The target was a phosphopantetheine-binding protein from Isosphaera pallida, or possibly one domain of it, and the binder was an antibody Fv.

Target sequence: MNPTSTSGTPVAEIVDMIKRLGKLESLDPSVDFYEAGFSSINALQLLTELEDRFKVTLADDDFIAARTAVALRDLIDAQRR

Starting Fv: VH: EVQLVESGGGVVQPGRSLRLSCAASEFLGSFDFMHWVRQAPGKGLEWVALIIIGIDDKYYADSVKGRFTISRDNSKNTLYLQMNSLRAEDTAVYYCARITLSRRTGGISSDVWGQGTTVTVSS VL: EIVMTQSPAFMSATPGDKVNISCKASQDIDKNLNWYQQKPGEAAIFIIQEASILRPGISPRFSGSGYGTDFTLTINNIESEDAAYYFCLQSYNDRFTFGGGTKVEIK

This is the structural model for those sequences.
């Protein structure tokens, strides 16, 4: 049985956060957002906003390894279970 | 408190290379930013290069891009600046610094500077 | 590259004066403007963060203001130990830039 994300974290909202903080005009949720132009200087603020918005705690190294909006969604969903 | 000690400065001819080192007294966190700032004699401060430790992203001033490389030892307490194709205008005191960002705002919340090491490029 | 323009390049002040140092960014940098003090023969000291937040241990005679492109460092009741070079630094993006500096002398 596949774990389902039917009540999971909306990827579109994570994409919007990354775009806003990284000043990106567009972002495919499956593309490495650092390679798409998201500056690493904004990474800590992204981590903090994700934790505040979704009421989770994400380990620094787990966050750093999650380089796509989809991977961040999956990381957040894993913490909320 | 972390302490930073630069070394590797010296006098070299134009076109030669030097490697600067910056030893940190404590382990650096994943979101710590390390950077090099230089000051030519009688001139202002110029930012040179930056690395974000855990993400390993590197950024350079236009004046040094393609000639300088910032790096760190994966055993973690030493930052390097490899300076190739040195020019007279690279003559400066080079400072290593650590920047900590605010989790709430993303702005610089603190820094620590080393004492500097002097590089002189002259014929 | 974000260009930071400081003015004046040099000023002379008398103890007790109020001085203002301007820093202008070539683009909107929000509040990502930092001020440093460098006394002769010394390393720079971080004095104002995020345009207006005074660093711990820095005299309350120093204050910062501004948002977007126009920023000001203010030194109230200036003292002889305030003779220094003052620099702004933008940290808006991953390629930081300093202003050209303002040398302040005290008579």
């Amino acid at each position: 049985m596949n774990p389902t994300s039917t009540s999971g974290t909306p990827v579109a909202e994570i994409v919007d956060m990354i775009k806003r903080l990284g000043k990106l005009e567009s972002l495919d949720p499956s593309v490495d957002f650092y390679e798409a132009g998201f500056s690493s200087i904004n990474a800590l603020q992204l981590l903090t906003e994700l934790e505040d918005r979704f009421k989770v705690t994400l380990a620094d190294d787990d966050f750093i390894a999650a380089r796509t909006a989809v991977a961040l969604r999956d990381l957040i969903d894993a913490q909320r279970r | 408190e972390v302490q930073l000690v630069e070394s590797g400065g010296g006098v070299v001819q134009p076109g030669r290379s030097l490697r600067l080192s910056c030893a940190a007294s404590e382990f650096l966190g994943s979101f710590d930013f390390m950077h090099w700032v230089r000051q030519a004699p009688g001139k202002g401060l110029e930012w040179v290069a930056l690395i974000i430790i855990g993400i390993d992203d590197k950024y350079y001033a236009d004046s040094v891009k393609g000639r300088f490389t910032i790096s760190r030892d994966n055993s973690k307490n030493t930052l390097y600046l490899q300076m190739n194709s040195l020019r007279a205008e690279d003559t400066a005191v080079y400072y290593c610094a650590r920047i900590t960002l605010s989790r709430r705002t993303g702005g610089i919340s603190s820094d620590v500077w080393g004492q500097g090491t002097t590089v002189t490029v002259s014929s | 590259e974000i260009v930071m323009t400081q003015s004046p390049a040099f000023m002379s002040a008398t103890p007790g004066d109020k001085v203002n140092i301007s820093c202008k960014a070539s683009q909107d940098i929000d509040k990502n403007l930092n001020w440093y003090q460098q006394k002769p023969g010394e390393a720079a000291i971080f004095i104002i963060q995020e345009a207006s937040i005074l660093r711990p241990g820095i005299s309350p005679r120093f204050s910062g203001s501004g948002y977007g492109t126009d920023f000001t460092l203010t030194i109230n009741n200036i003292e002889s130990e305030d003779a220094a070079y003052y620099f702004c630094l933008q940290s808006y993006n991953d390629r930081f830039t300093f202003g050209g500096g303002t040398k302040v002398e005290i008579k």

The site was mostly helical. It included a hydrophobic patch of target A43, L44, L47, F63 and I64, the acidic E51, D60 and D61, and a stretch formed by S39, S40 and I41. Residues are numbered sequentially along each chain, and antibody residues are marked VH or VL.

All structures and binding effects here were computed rather than measured, so they may be mistaken. Each mutant was built on and compared with the parent sequence, the best design up to that point.

## Mutant 1

VH F31L + VH G54S was predicted to bind more weakly. In CDR-H1, VH F31 had rested against target A43, L44, L47, D60, F63 and I64, whereas leucine reached only L44 and I64. VH position 54 grazed target I64 either way, so the smaller hydrophobic footprint was the likelier cause.

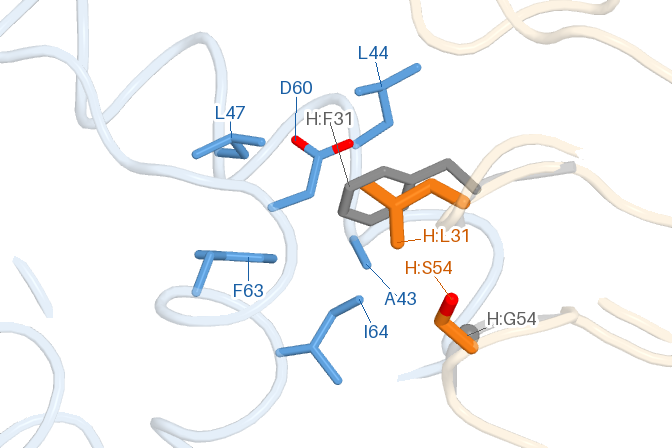
VH F31L + VH G54S beside target L44, L47, F63 and I64, with old side chains gray, new ones orange and target residues blue. Dashes in these pictures mark polar contacts in a single prediction; the text goes by what most predictions agree on, which may be fewer bonds.

## Mutant 2

VH S30K + VH D111E scored above the parent sequence and replaced it. Serine in CDR-H1 had hydrogen-bonded to target D61. Lysine formed a salt bridge there and leaned on I64, probably suiting an acid beside a hydrophobic patch. VH position 111 made no lasting contact, while VH R103 gained a salt bridge to target D60.

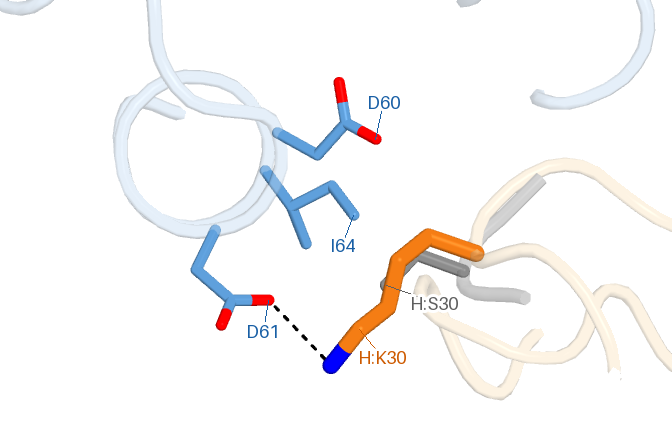
VH S30K with target D60, D61 and I64.

## Mutant 3

With VH R104E + VH G107R, predicted binding was improved, and both mutations were kept. Neither CDR-H3 position had held the target, and afterward only VH E104 brushed target T48. The effect may have been indirect: VH R103 shifted from target L44 and T48 to L47, VH L101 met L44, and VH I52 met I41.

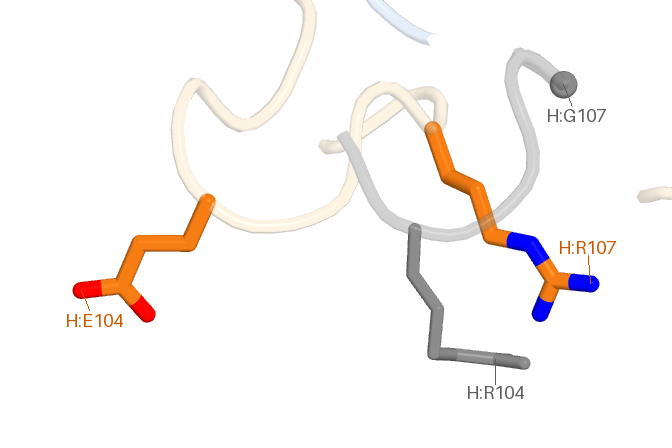
VH R104E + VH G107R, with the old binder laid onto the new pose and no target residue close enough to draw.

## Mutant 4

VH I52L + VL D94Q scored below the parent sequence. Leucine in CDR-H2 kept isoleucine's contact with target S40 but lost I41. Glutamine in CDR-L3 preserved the hydrogen bond to target S39 but not aspartate's packing against S39 and I41. Both mutations thus uncovered I41, a plausible cost.

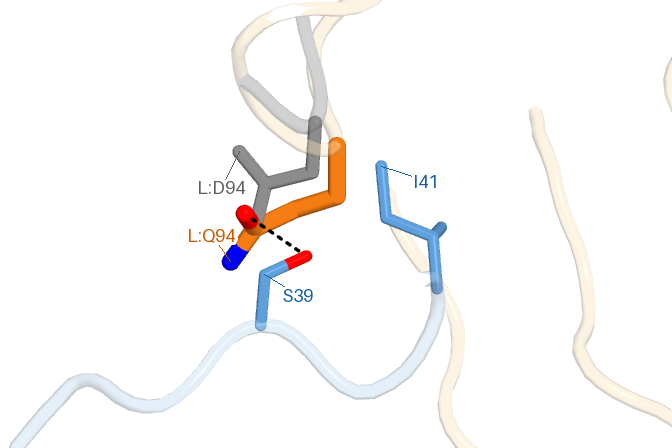
VL D94Q with target S39 and I41.

## Mutant 5

For VH D57S + VH Y59L, predicted binding was reduced. In CDR-H2, serine retained aspartate's hydrogen bond to target S40, though not its packing. Leucine, having no hydroxyl, gave up tyrosine's hydrogen bonds to the S40 side chain and backbone, which probably mattered more.

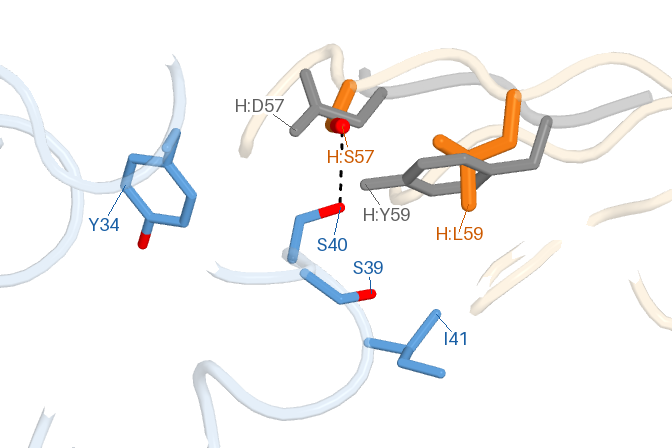
VH D57S + VH Y59L with target Y34, S39, S40 and I41.

## Mutant 6

VH F31Y + VL D30S was predicted to bind more weakly. Tyrosine added a hydrogen bond to target D60 but lost phenylalanine's contact with A43, and VH K30 no longer packed against D61. A hydroxyl may fit poorly in this largely nonpolar patch. VL position 30 had no stable contact in either form.

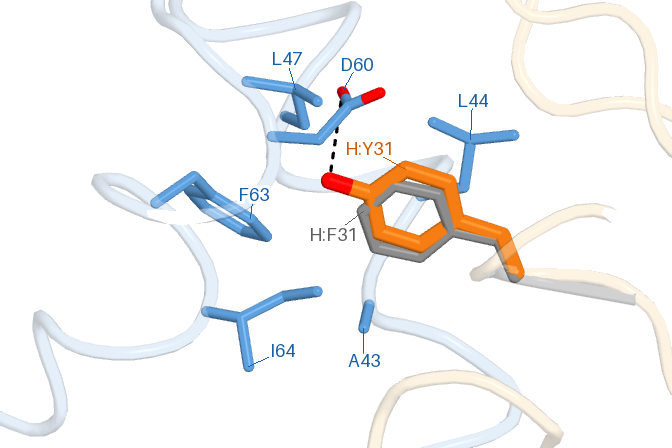
VH F31Y with target A43, L44, L47, D60, F63 and I64.

## Mutant 7

VH I52W + VH R103P scored far below the parent sequence. Arginine in CDR-H3 had formed salt bridges to target E51 and D60, hydrogen-bonded to the L58 backbone and lain against L47. Proline, short and uncharged, merely skimmed L44 and T48. The bulky tryptophan traded target I41 for Y34 and A43, and neighboring contacts rearranged. Either mutation could have been costly.

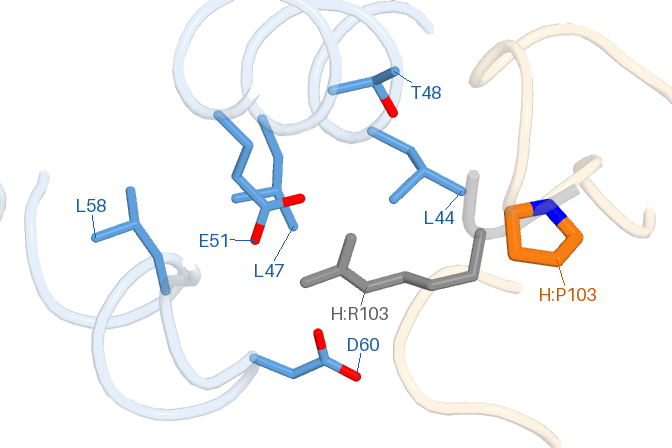
VH R103P with target L47, E51, L58 and D60.

## Mutant 8

VH I52V + VH D56G was predicted to bind more tightly and became the parent sequence. Valine kept both target S40 and I41, and VH Y59 gained a hydrogen bond to S39. Since leucine and tryptophan had each lost I41, a compact, beta-branched residue seemed to fit best. VH position 56 had no persistent contact, but glycine could have helped by changing the loop's shape.

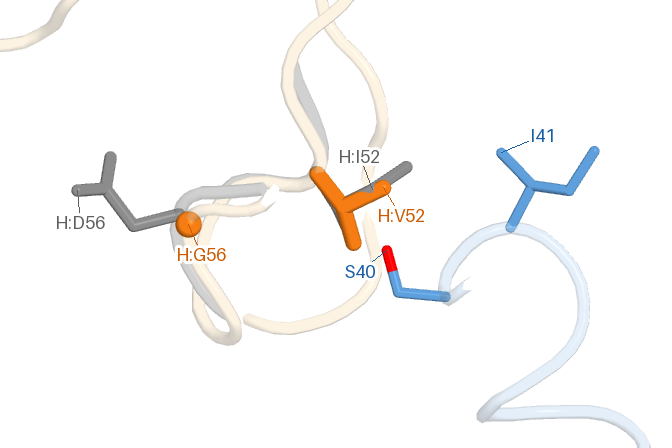
VH I52V + VH D56G with target S40 and I41.

## Mutant 9

Predicted binding was reduced by VH L28F + VL R95S. Neither position engaged the target before or after, so direct contacts offered no explanation. Elsewhere, VH Y59 lost its hydrogen bond to target S39 and VL D94 its packing against S39 and I41, hinting at an indirect disturbance.

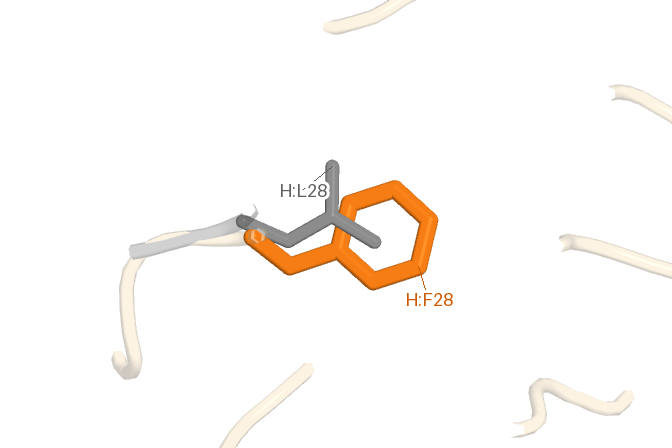
VH L28F, with no target residue close enough to draw.

## Mutant 10

VH I55L + VL N32E left predicted binding essentially unchanged, and the parent sequence stayed. Leucine in CDR-H2 matched isoleucine's contacts with target Y34, S40 and I64 and added A43, suggesting that either hydrophobic shape could fill this space. VL position 32 remained without a steady partner.

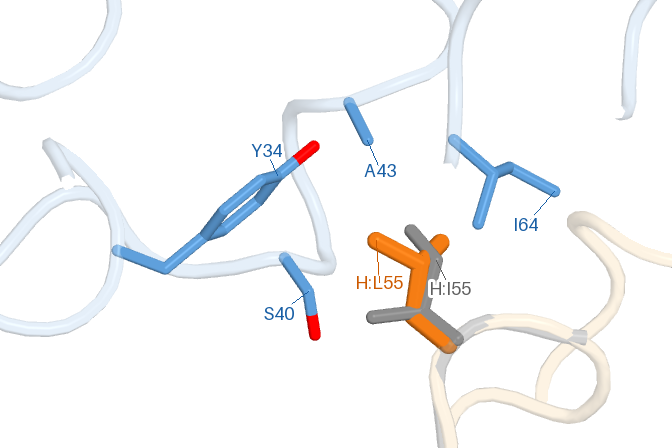
VH I55L with target Y34, S40, A43 and I64.

## Mutant 11

VH I55V + VL N93Q scored below the parent sequence. Valine still met target Y34 and S40 but was apparently too short to reach I64. VL position 93 only grazed target I41 in both forms. Hydrogen bonds from VH D57 to target S40, and from VH Y59 and VL D94 to S39, also disappeared.

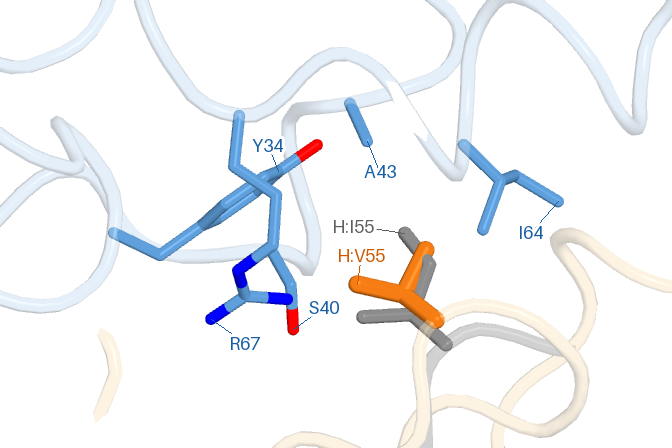
VH I55V with target Y34, S40 and I64.

## Mutant 12

VH Y59H + VL D94S was predicted to bind more weakly. Tyrosine had hydrogen-bonded to target S39 and S40, and aspartate to S39. Their shorter replacements made only glancing contact, and VH D57 lost its bond to S40 too. Polarity alone seemed insufficient without the reach to meet these serines.

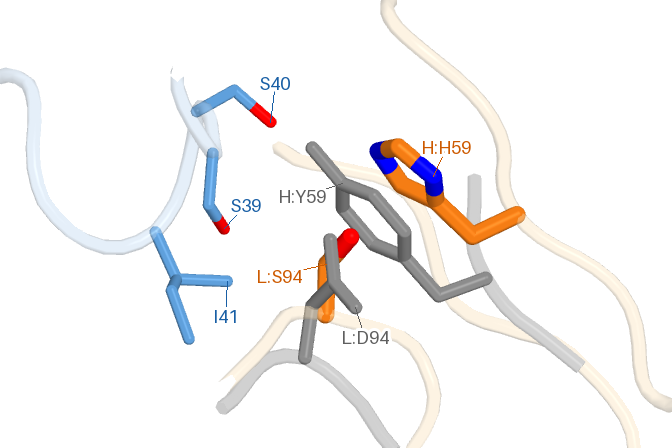
VH Y59H + VL D94S with target S39, S40 and I41.

## Mutant 13

With VH D57Q + VH S102N, predicted binding was reduced. Glutamine kept the hydrogen bond to target S40 and added packing against Y34, while VH position 102 still just brushed target L44. The explanation may lie with VL D94, which lost its bond to target S39 and its contact with I41.

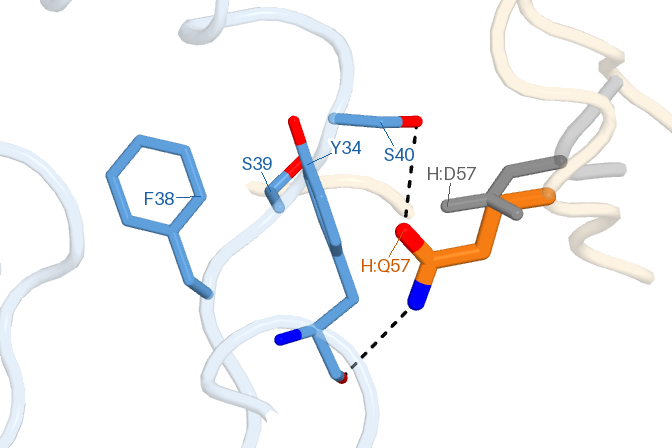
VH D57Q with target Y34, F38, S39 and S40.

## Mutant 14

VH F33L + VH I55L scored about level with the parent sequence and was not kept. Leucine at VH position 33 in CDR-H1 covered target I41 as phenylalanine had, so an aromatic ring seemed unnecessary there. VH L55 again added target A43 without evident benefit.

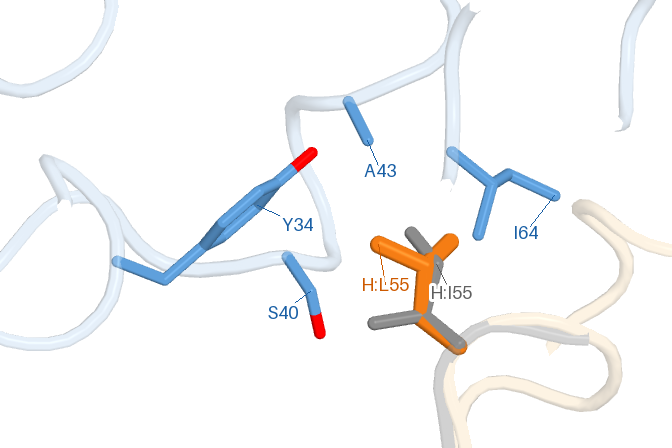
VH I55L with target Y34, S40, A43 and I64.

## Mutant 15

VH F31Y + VH R103K was predicted to bind much more weakly. Tyrosine again bonded to target D60 and lost A43. Lysine kept the D60 salt bridge and touched L44, but gave up E51, L47 and the L58 backbone. The drop exceeded that of the earlier tyrosine mutant, suggesting that arginine's broad guanidinium group linked partners that a single amine could not.

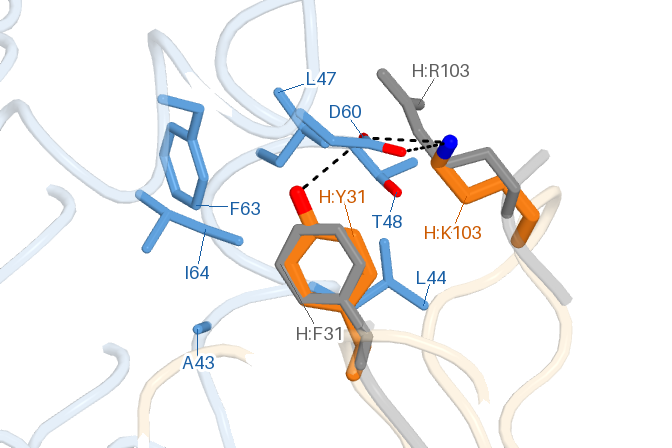
VH F31Y + VH R103K with target A43, L44, L47 and D60.

## Mutant 16

VH K30R + VH G54R scored far below the parent sequence. VH R30 preserved lysine's contacts and added target D60, while VH R54 formed another salt bridge to D61 where glycine had only grazed I64. VH Y59 lost its bond to target S39, but the contacts did not explain so large a drop. Crowded positive charges or the loss of glycine's backbone freedom might have contributed.

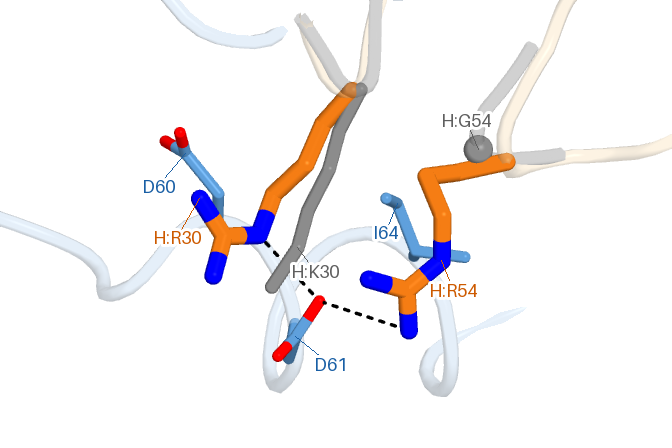
VH K30R + VH G54R with target D60, D61 and I64.

## Mutant 17

Predicted binding was little changed by VH F33W + VH D57L, so the parent sequence stood. Tryptophan maintained the contact with target I41. Leucine packed against target Y34 and S40 without aspartate's hydrogen bond, and VH Y59 lost its bond to S39. Those bonds appeared dispensable here, perhaps offset by the new packing.

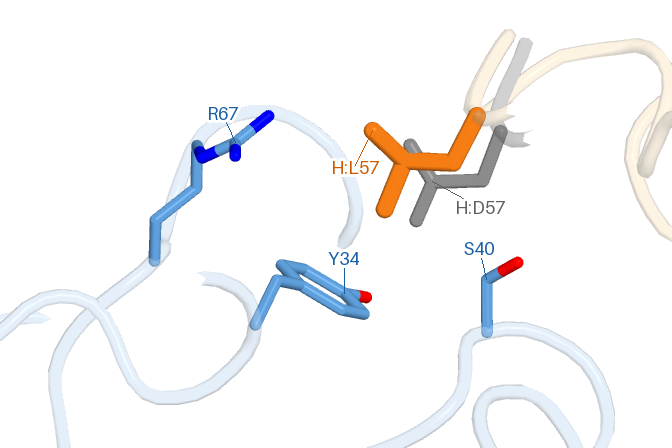
VH D57L with target Y34, S40 and R67.

## Mutant 18

VH I55E + VH S102V was predicted to bind far more weakly. Glutamate kept target Y34 and S40 and formed a salt bridge to R67, but lost I64. Placing a charge in a hydrophobic space probably cost more than the bridge returned. VH position 102 continued to skim target L44.

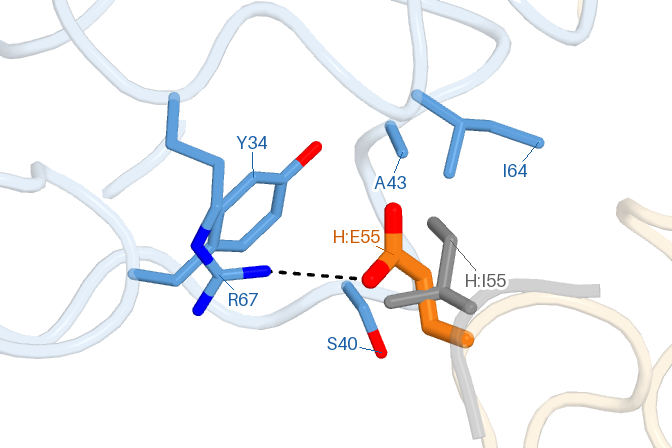
VH I55E with target Y34, S40, I64 and R67.

## What the predictions favored

The best design was mutant 8, carrying VH S30K + I52V + D56G + R104E + G107R + D111E. It was predicted to bind far more tightly than the starting Fv, with a confidently modelled interface.

Final Fv: VH: EVQLVESGGGVVQPGRSLRLSCAASEFLGKFDFMHWVRQAPGKGLEWVALIVIGIGDKYYADSVKGRFTISRDNSKNTLYLQMNSLRAEDTAVYYCARITLSRETGRISSEVWGQGTTVTVSS VL: EIVMTQSPAFMSATPGDKVNISCKASQDIDKNLNWYQQKPGEAAIFIIQEASILRPGISPRFSGSGYGTDFTLTINNIESEDAAYYFCLQSYNDRFTFGGGTKVEIK

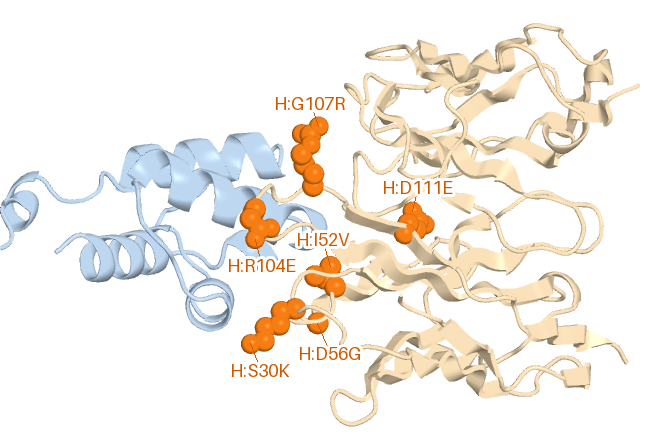
The final complex, with the target pale blue, the binder pale orange and side chains that differ from the start as orange spheres.

Because mutations came in pairs, individual preferences remained inferences. On the hydrophobic patch, the predictions favored phenylalanine at VH 31 and isoleucine or leucine at VH 55, long enough to reach target I64. For the acidic residues, they favored lysine at VH 30 facing target D61 and arginine at VH 103 spanning E51 and D60. Around target S39, S40 and I41, they favored a compact valine at VH 52, with tyrosine at VH 59 and aspartate at VL 94 as hydrogen-bonding partners. VH 33 tolerated hydrophobic residues of different sizes, and VH 57 tolerated leucine.

The predictions argued against shrinking VH F31 or adding a hydroxyl to it, shortening or charging VH I55, putting bulk at VH 52, replacing VH R103, and crowding arginines around target D61. New hydrogen bonds or salt bridges did not rescue mutants that gave up hydrophobic packing.